Q: The target is a DUF4279 domain-containing protein from Streptomyces: MSLVVKGHDLDPDTVTSKLDLQPTGTRSPGHSRWGSPADINGEWRLRCDERSTRRFSEQLETILTAVEPHSKDLIELLANDISVTLTIRGYVDNDSQIILTPEEIRRVARLGIPVVFAPSTSER

The starting nanobody, numbered sequentially along its chain, is: EVQLVESGGGLVQPGGSLRLSCAASGFSVSSNWMHWVRQAPGKGLEWIGRINSSGNLRYAPSLKSLVTISRDNSKNTLYLQMNSLRAEDTATYYCVRIYISSDYILGSHWGQGTTVTVSS

A model of the two together, with the target as the first chain:
């Protein structure tokens, strides 16, 4: 599970300063010299331990504790055309489930940001 | 070994004040993001506030006038001062460390909690 902040010209150090929050990973923005469609978005990310597939609720609790202090700042980034998402990635073989309690749903909703479910396949 | 041990909970009268402590070992509170979170009986977790490694504070808007977070780096201890306590502040209070591992993974450590009861 990750909080992902990205934008065309986003300097990830600006996100670090605004949120006062160290990222687990960043990417600097770039411009293709050969064509505009190849431009690379700047990215700032908080990633939880995806190897701990036993406990979705533990990943959610960790990231909510880190991010809830910054919900106003995240909403301000969205208002300035910066992409801000809570991305839920999972390798789903068969009958895997993602279960959210009503309280977890309320906490996520109070962040004021989109939630993205981005399942991964074993083929690639 | 990382440990977080909360203390200072107990029975307090409405309108009273209480200071909770969180003694940390295995890491430095001054180099980490430290949070207070509470859970009222039969309710979900509620974030109270945090102090970051630079000493910058943030609080839940509903609690901002009622709580103060501080630390004593020489004692490696985090504090939560609570004022004007009401029955709805009855909860178990947890100290939480948020960290980034050497593998660049976000993680957390939780204390066992200390219970505050606000009653006449």
């Amino acid at each position: 599970m990750s909080l992902v902040v990205k934008g065309h010209d986003l300097d990830p150090d600006t996100v670090t300063s605004k949120l006062d929050l160290q990222p687990t990973g960043t990417r600097s923005p770039g411009h293709s010299r050969w064509g505009s469609p190849a431009d690379i978005n700047g990215e700032w990310r908080l990633r939880c331990d995806e190897r701990s597939t036993r406990r979705f609720s533990e990943q959610l609790e960790t990231i909510l504790t880190a991010v809830e202090p910054h919900s106003k700042d995240l909403i301000e980034l969205l208002a300035n055309d910066i992409s801000v998402t809570l991305t839920i990635r999972g390798y789903v073989d068969n009958d895997s489930q993602i279960i959210l309690t009503p309280e977890e749903i309320r906490r996520v909703a109070r962040l004021g940001i989109p939630v993205v479910f981005a399942p991964s396949t074993s083929e690639r | 070994e990382v440990q977080l041990v909360e203390s200072g909970g107990g029975l307090v009268q409405p309108g009273g004040s209480l200071r909770l402590s969180c003694a940390a070992s295995g890491f430095s509170v001054s180099s980490n993001w430290m949070h207070w979170v509470r859970q009222a009986p039969g309710k979900g977790l509620e974030w109270i506030g945090r102090i970051n490694s630079s000493g910058n504070l943030r609080y839940a808007p509903s609690l901002k006038s009622l709580v103060t977070i501080s630390r004593d780096n020489s004692k490696n201890t985090l504090y939560l001062q609570m004022n004007s306590l009401r029955a709805e502040d009855t909860a178990t209070y947890y100290c939480v460390r948020i960290y980034i591992s050497s593998d660049y993974i976000l993680g957390s450590h939780w204390g066992q909690g200390t219970t505050v009861t606000v009653s006449s």

All structures and effects on binding here are computed by a model rather than measured.

What does W33Y, in the binder's CDR1, do?

A: Predicted affinity increases. The tryptophan rests against the target's loop residues D20 and L21. Tyrosine keeps the L21 contact and adds a hydrogen bond to the backbone of target Q22, so a ring with a polar tip may suit this loop. W33Y enters the baseline, the best design so far.

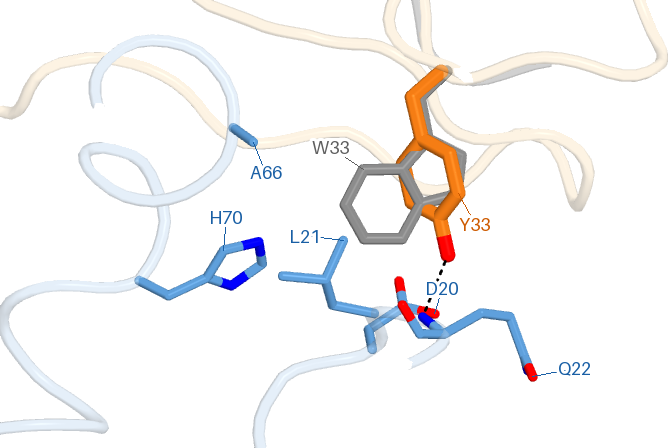
W33Y, with the old side chain in gray, the new one in orange, and target D20, L21 and Q22 among the residues in blue. Here and below, any dashes link polar atoms that lie close in one sampled model; the text counts only contacts that most of the models share.

Q: What about R58K in CDR2, together with I100A and S108F in CDR3?

A: This candidate scores far below the baseline and cannot be placed reliably on the target. Binder R58 normally forms a salt bridge with target D73 and hydrogen bonds to H70 and the backbone of K18, L19 and P69. Binder I100 lies against target Q22 and T24, while S108 hydrogen bonds to target T62. All these interactions are at risk, so no single substitution can be blamed.

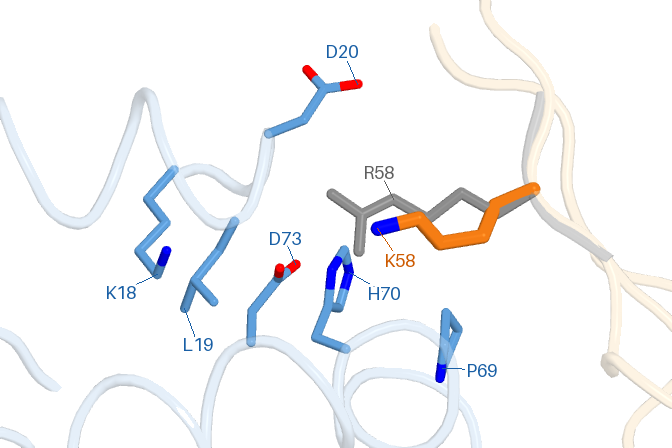
R58K, overlaid on the earlier design's pose, near target K18, L19, P69, H70 and D73.

Q: How does the binder fare with H35G, R50N and Y104I, one in each CDR?

A: Computed binding goes down sharply, and no dependable pose emerges. In the baseline, binder H35 sits against target T65, R50 engages the charge and backbone of target D20, and Y104 only grazes target T24 and R47. Lost packing and charge pairing are plausible causes, but their effects cannot be separated.

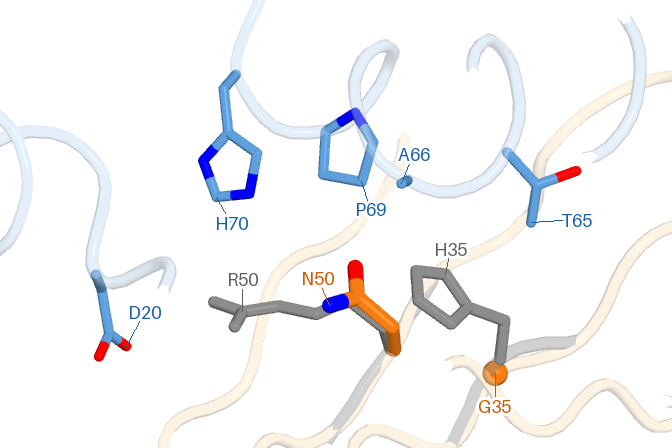
R50N and H35G, overlaid on the earlier design's pose, near target D20, T65 and H70.

Q: And Y104G alone, in CDR3?

A: Predicted binding is stronger, and the substitution is kept. Tyrosine makes only glancing contact with target T24 and R47, and glycine just brushes T24. Nearby, binder L106 gains a backbone hydrogen bond to target S52 and loses contact with target L46. Removing a bulky, little-used side chain may let CDR3 settle differently.

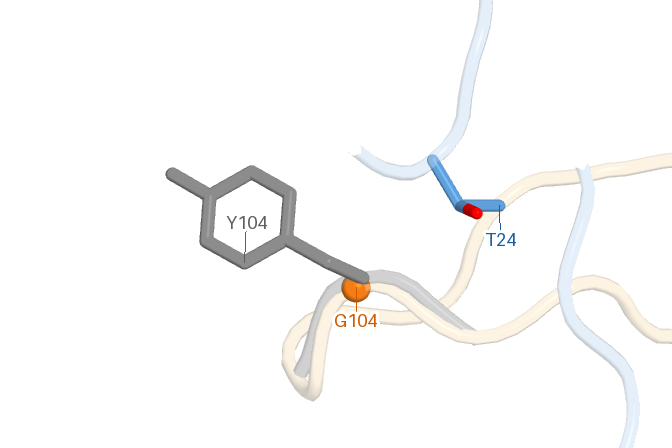
Y104G beside target T24.

Q: What happens if Y33W now restores the CDR1 tryptophan?

A: Predicted affinity decreases steeply, so tyrosine stays. Tryptophan touches target D20 as well as L21, but binder L106 loses its bond to target S52. Tyrosine shows only the L21 contact in this baseline, so its earlier bond to target Q22 cannot fully explain why both comparisons favor it.

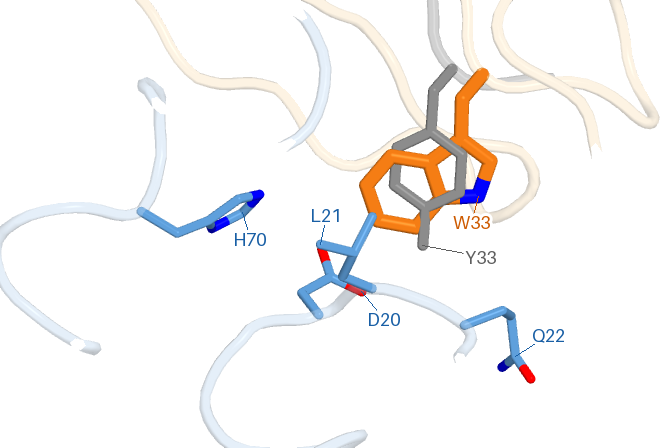
Y33W with target D20, L21, Q22 and H70.

Q: What does I100V do in CDR3?

A: It scores below the baseline. Isoleucine reaches both Q22 and T24 on the target, whereas the shorter valine reaches only T24. The extra carbon seems useful for spanning this patch, and isoleucine remains.

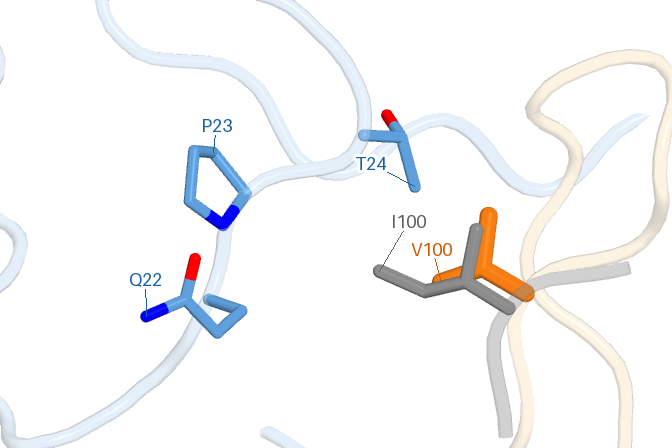
I100V with target Q22, P23 and T24.

Q: How about N52S in CDR2?

A: Computed binding is essentially unchanged. Serine hydrogen bonds to target D20 just as asparagine does, while binder S54 gains a hydrogen bond to that aspartate and binder N56 settles against it. Either small polar side chain appears adequate, and the baseline keeps asparagine.

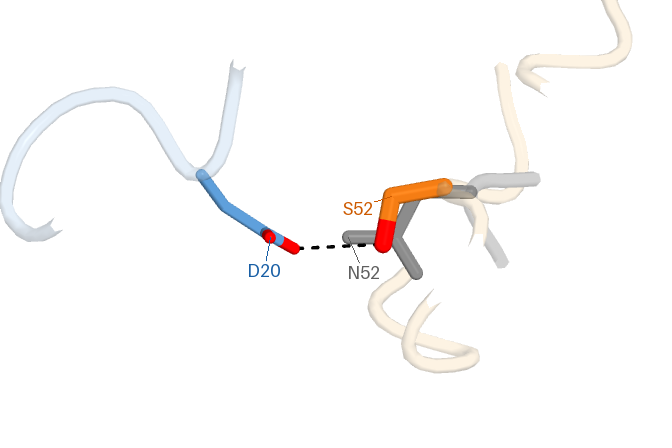
N52S beside target D20.

Q: What comes of G107D in CDR3?

A: Predicted binding is weaker, so glycine stays. Glycine hardly meets target S52 and T62, while aspartate forms a salt bridge with target R54. However, the hydrogen bonds from binder N56 to target D20 and from binder L106 to target S52 disappear. Those losses may outweigh the new charge pair.

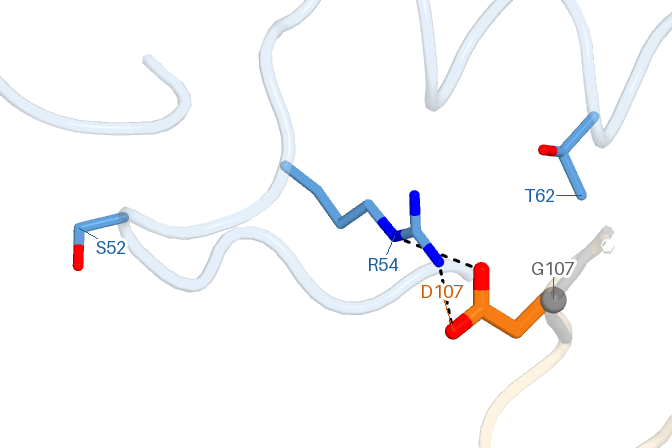
G107D with target S52, R54 and T62.

Q: And S108N, at the neighboring binder position?

A: Computed binding goes down a long way, and serine is retained. Both side chains touch and hydrogen bond to T62 on a target helix, so the contacts do not explain the drop. Space there may be too tight for asparagine.

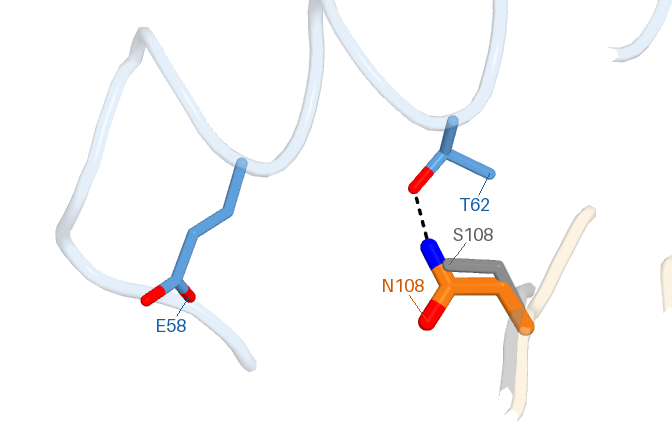
S108N with target E58 and T62.

Q: What is the effect of L106F in CDR3?

A: The candidate scores far below the baseline, with no trustworthy placement on the target. Leucine nestles among target C48, T62 and I63, and its backbone hydrogen bonds to that of R47 in a target strand. A larger, rigid ring probably cannot fit while preserving this pairing, so leucine stays.

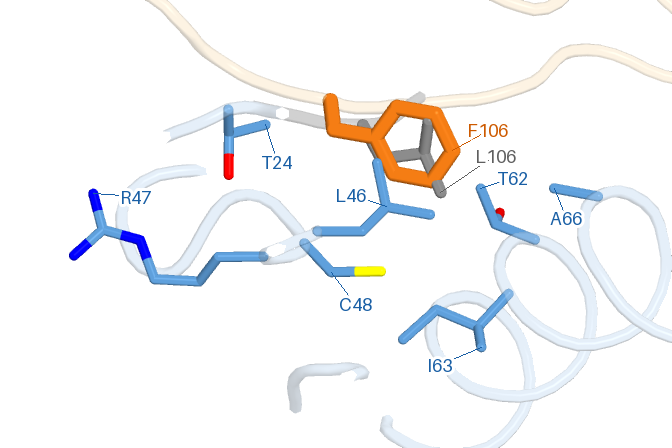
L106F with target L46, R47, C48, T62 and I63.

Q: What if L106F comes with I100Q and S108L in the same loop?

A: Predicted binding is again much weaker, and the pose is uncertain. Glutamine puts a polar group where isoleucine meets target Q22 and T24, and leucine lacks serine's hydroxyl for bonding to target T62. Since L106F alone causes a large drop, this shows only that the other substitutions do not rescue it.

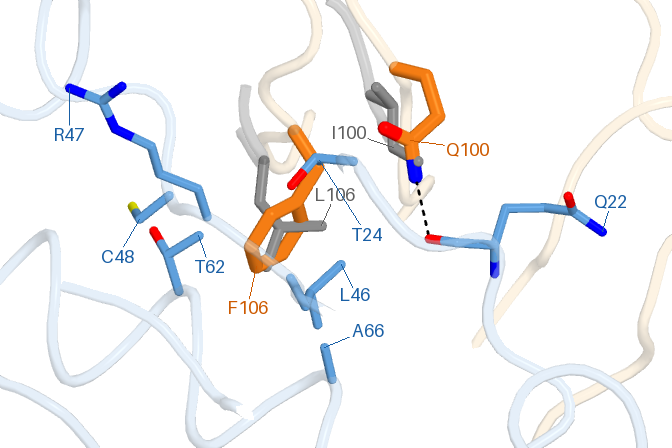
L106F and I100Q with target Q22, T24, R47, C48 and T62.

Q: How do N52S and S53P in CDR2 fare alongside I105Y in CDR3?

A: Predicted affinity increases, and all three join the baseline. Binder S52 keeps the hydrogen bond to target D20, and position 53 has no lasting target contact before or after. Binder Y105 lies along target R47, C48 and D49, as isoleucine does, but gives up R51.

Elsewhere, binder R50 and S54 gain hydrogen bonds to target H70 and D20, respectively, and binder L106 trades its bond to target S52 for contact with target L46. N52S alone is neutral, which suggests a role for proline stiffening CDR2 or tyrosine offering a broader face, but neither is isolated.

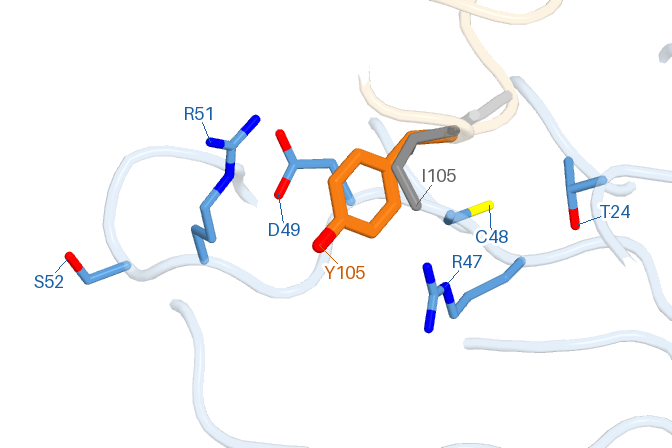
I105Y with target R47, C48, D49 and R51.

Q: What about S54R in the binder's CDR2?

A: It scores about level with the baseline and is not carried forward. Serine hydrogen bonds to target D20, whereas arginine only skims it despite the opposite charge. Binder R58 shifts its packing from target P69 to L19, and binder L45 and R50 lose contacts with target E61 and H70, respectively. The serine's bond appears dispensable.

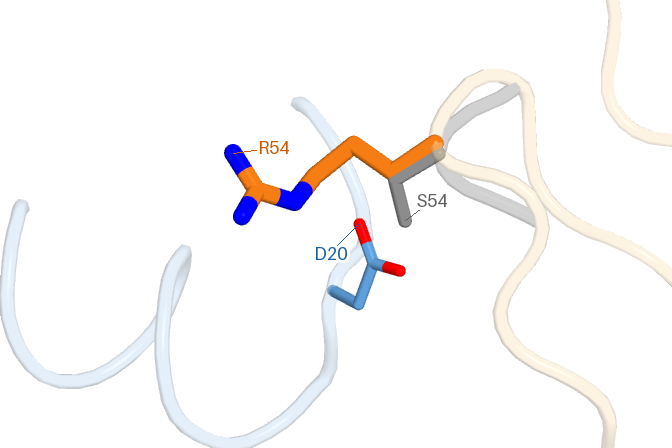
S54R beside target D20.

Q: What does G107D do in CDR3 on this baseline?

A: Predicted affinity holds about steady, so glycine remains. Aspartate again pairs with target R54, replacing a faint contact with target T62, and binder L106 gains contact with target A66. This time no hydrogen bonds are lost, which may explain the milder result. In neither setting does the salt bridge bring a net gain.

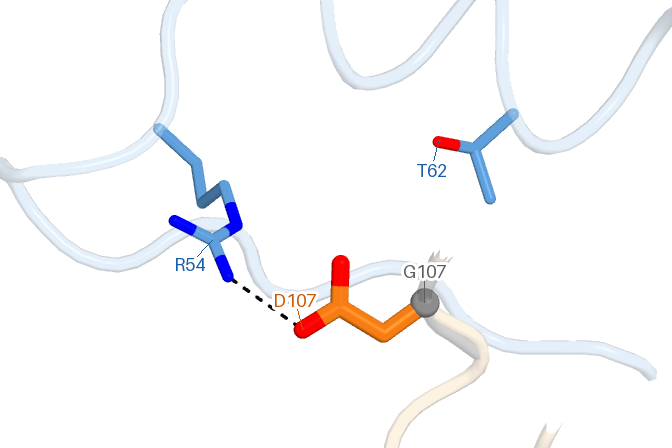
G107D with target R54 and T62.

Q: And I98A, in CDR3?

A: Computed binding goes down markedly. Isoleucine leans on T65 and A66 in the target helix, while alanine makes no stable contact. Binder Y33 and R50 gain polar interactions with target D20, and binder R58 loses its packing against target P69. The new interactions apparently cannot replace the missing nonpolar bulk.

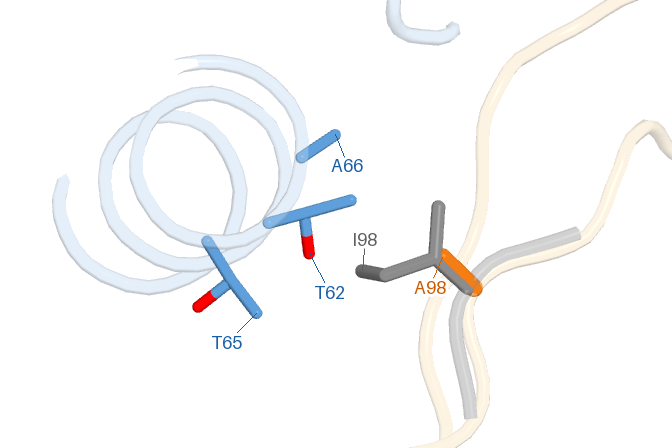
I98A with target T62, T65 and A66.

Q: Which design comes out best overall?

A: The one carrying W33Y, N52S, S53P, Y104G and I105Y scores far above the start and has a confidently predicted interface.

Its sequence is: EVQLVESGGGLVQPGGSLRLSCAASGFSVSSNYMHWVRQAPGKGLEWIGRISPSGNLRYAPSLKSLVTISRDNSKNTLYLQMNSLRAEDTATYYCVRIYISSDGYLGSHWGQGTTVTVSS

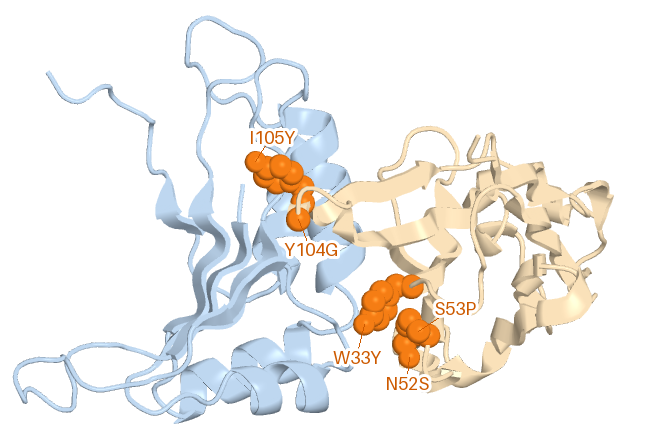
The whole final complex, with the target in pale blue, the binder in pale orange and side chains that differ from the start as orange spheres.

Q: What does this target want from a binder?

A: The predictions favor closely fitting aliphatic side chains in CDR3: I98 against target T65 and A66, I100 across target Q22 and T24, and L106 between the target's strand and helix, with its backbone paired to R47. They also favor a small serine at binder position 108, glycine over tyrosine at 104, and tyrosine over tryptophan at 33. Binder P53 and Y105 are supported only as part of a combination.

In the modelled complex, CDR2 surrounds target D20 with hydrogen bond donors and tolerates some variation at 52 and 54. Binder R50 and R58 reach target H70, R58 pairs with target D73, and binder H35 meets target T65, though none of these is varied alone. The binder's framework residues L45, W47 and W110 add packing, and its D103 pairs with target R51, all untested.

The predictions argue against shortening binder positions 98 or 100, enlarging 106 or 108, or assuming that an added salt bridge will help.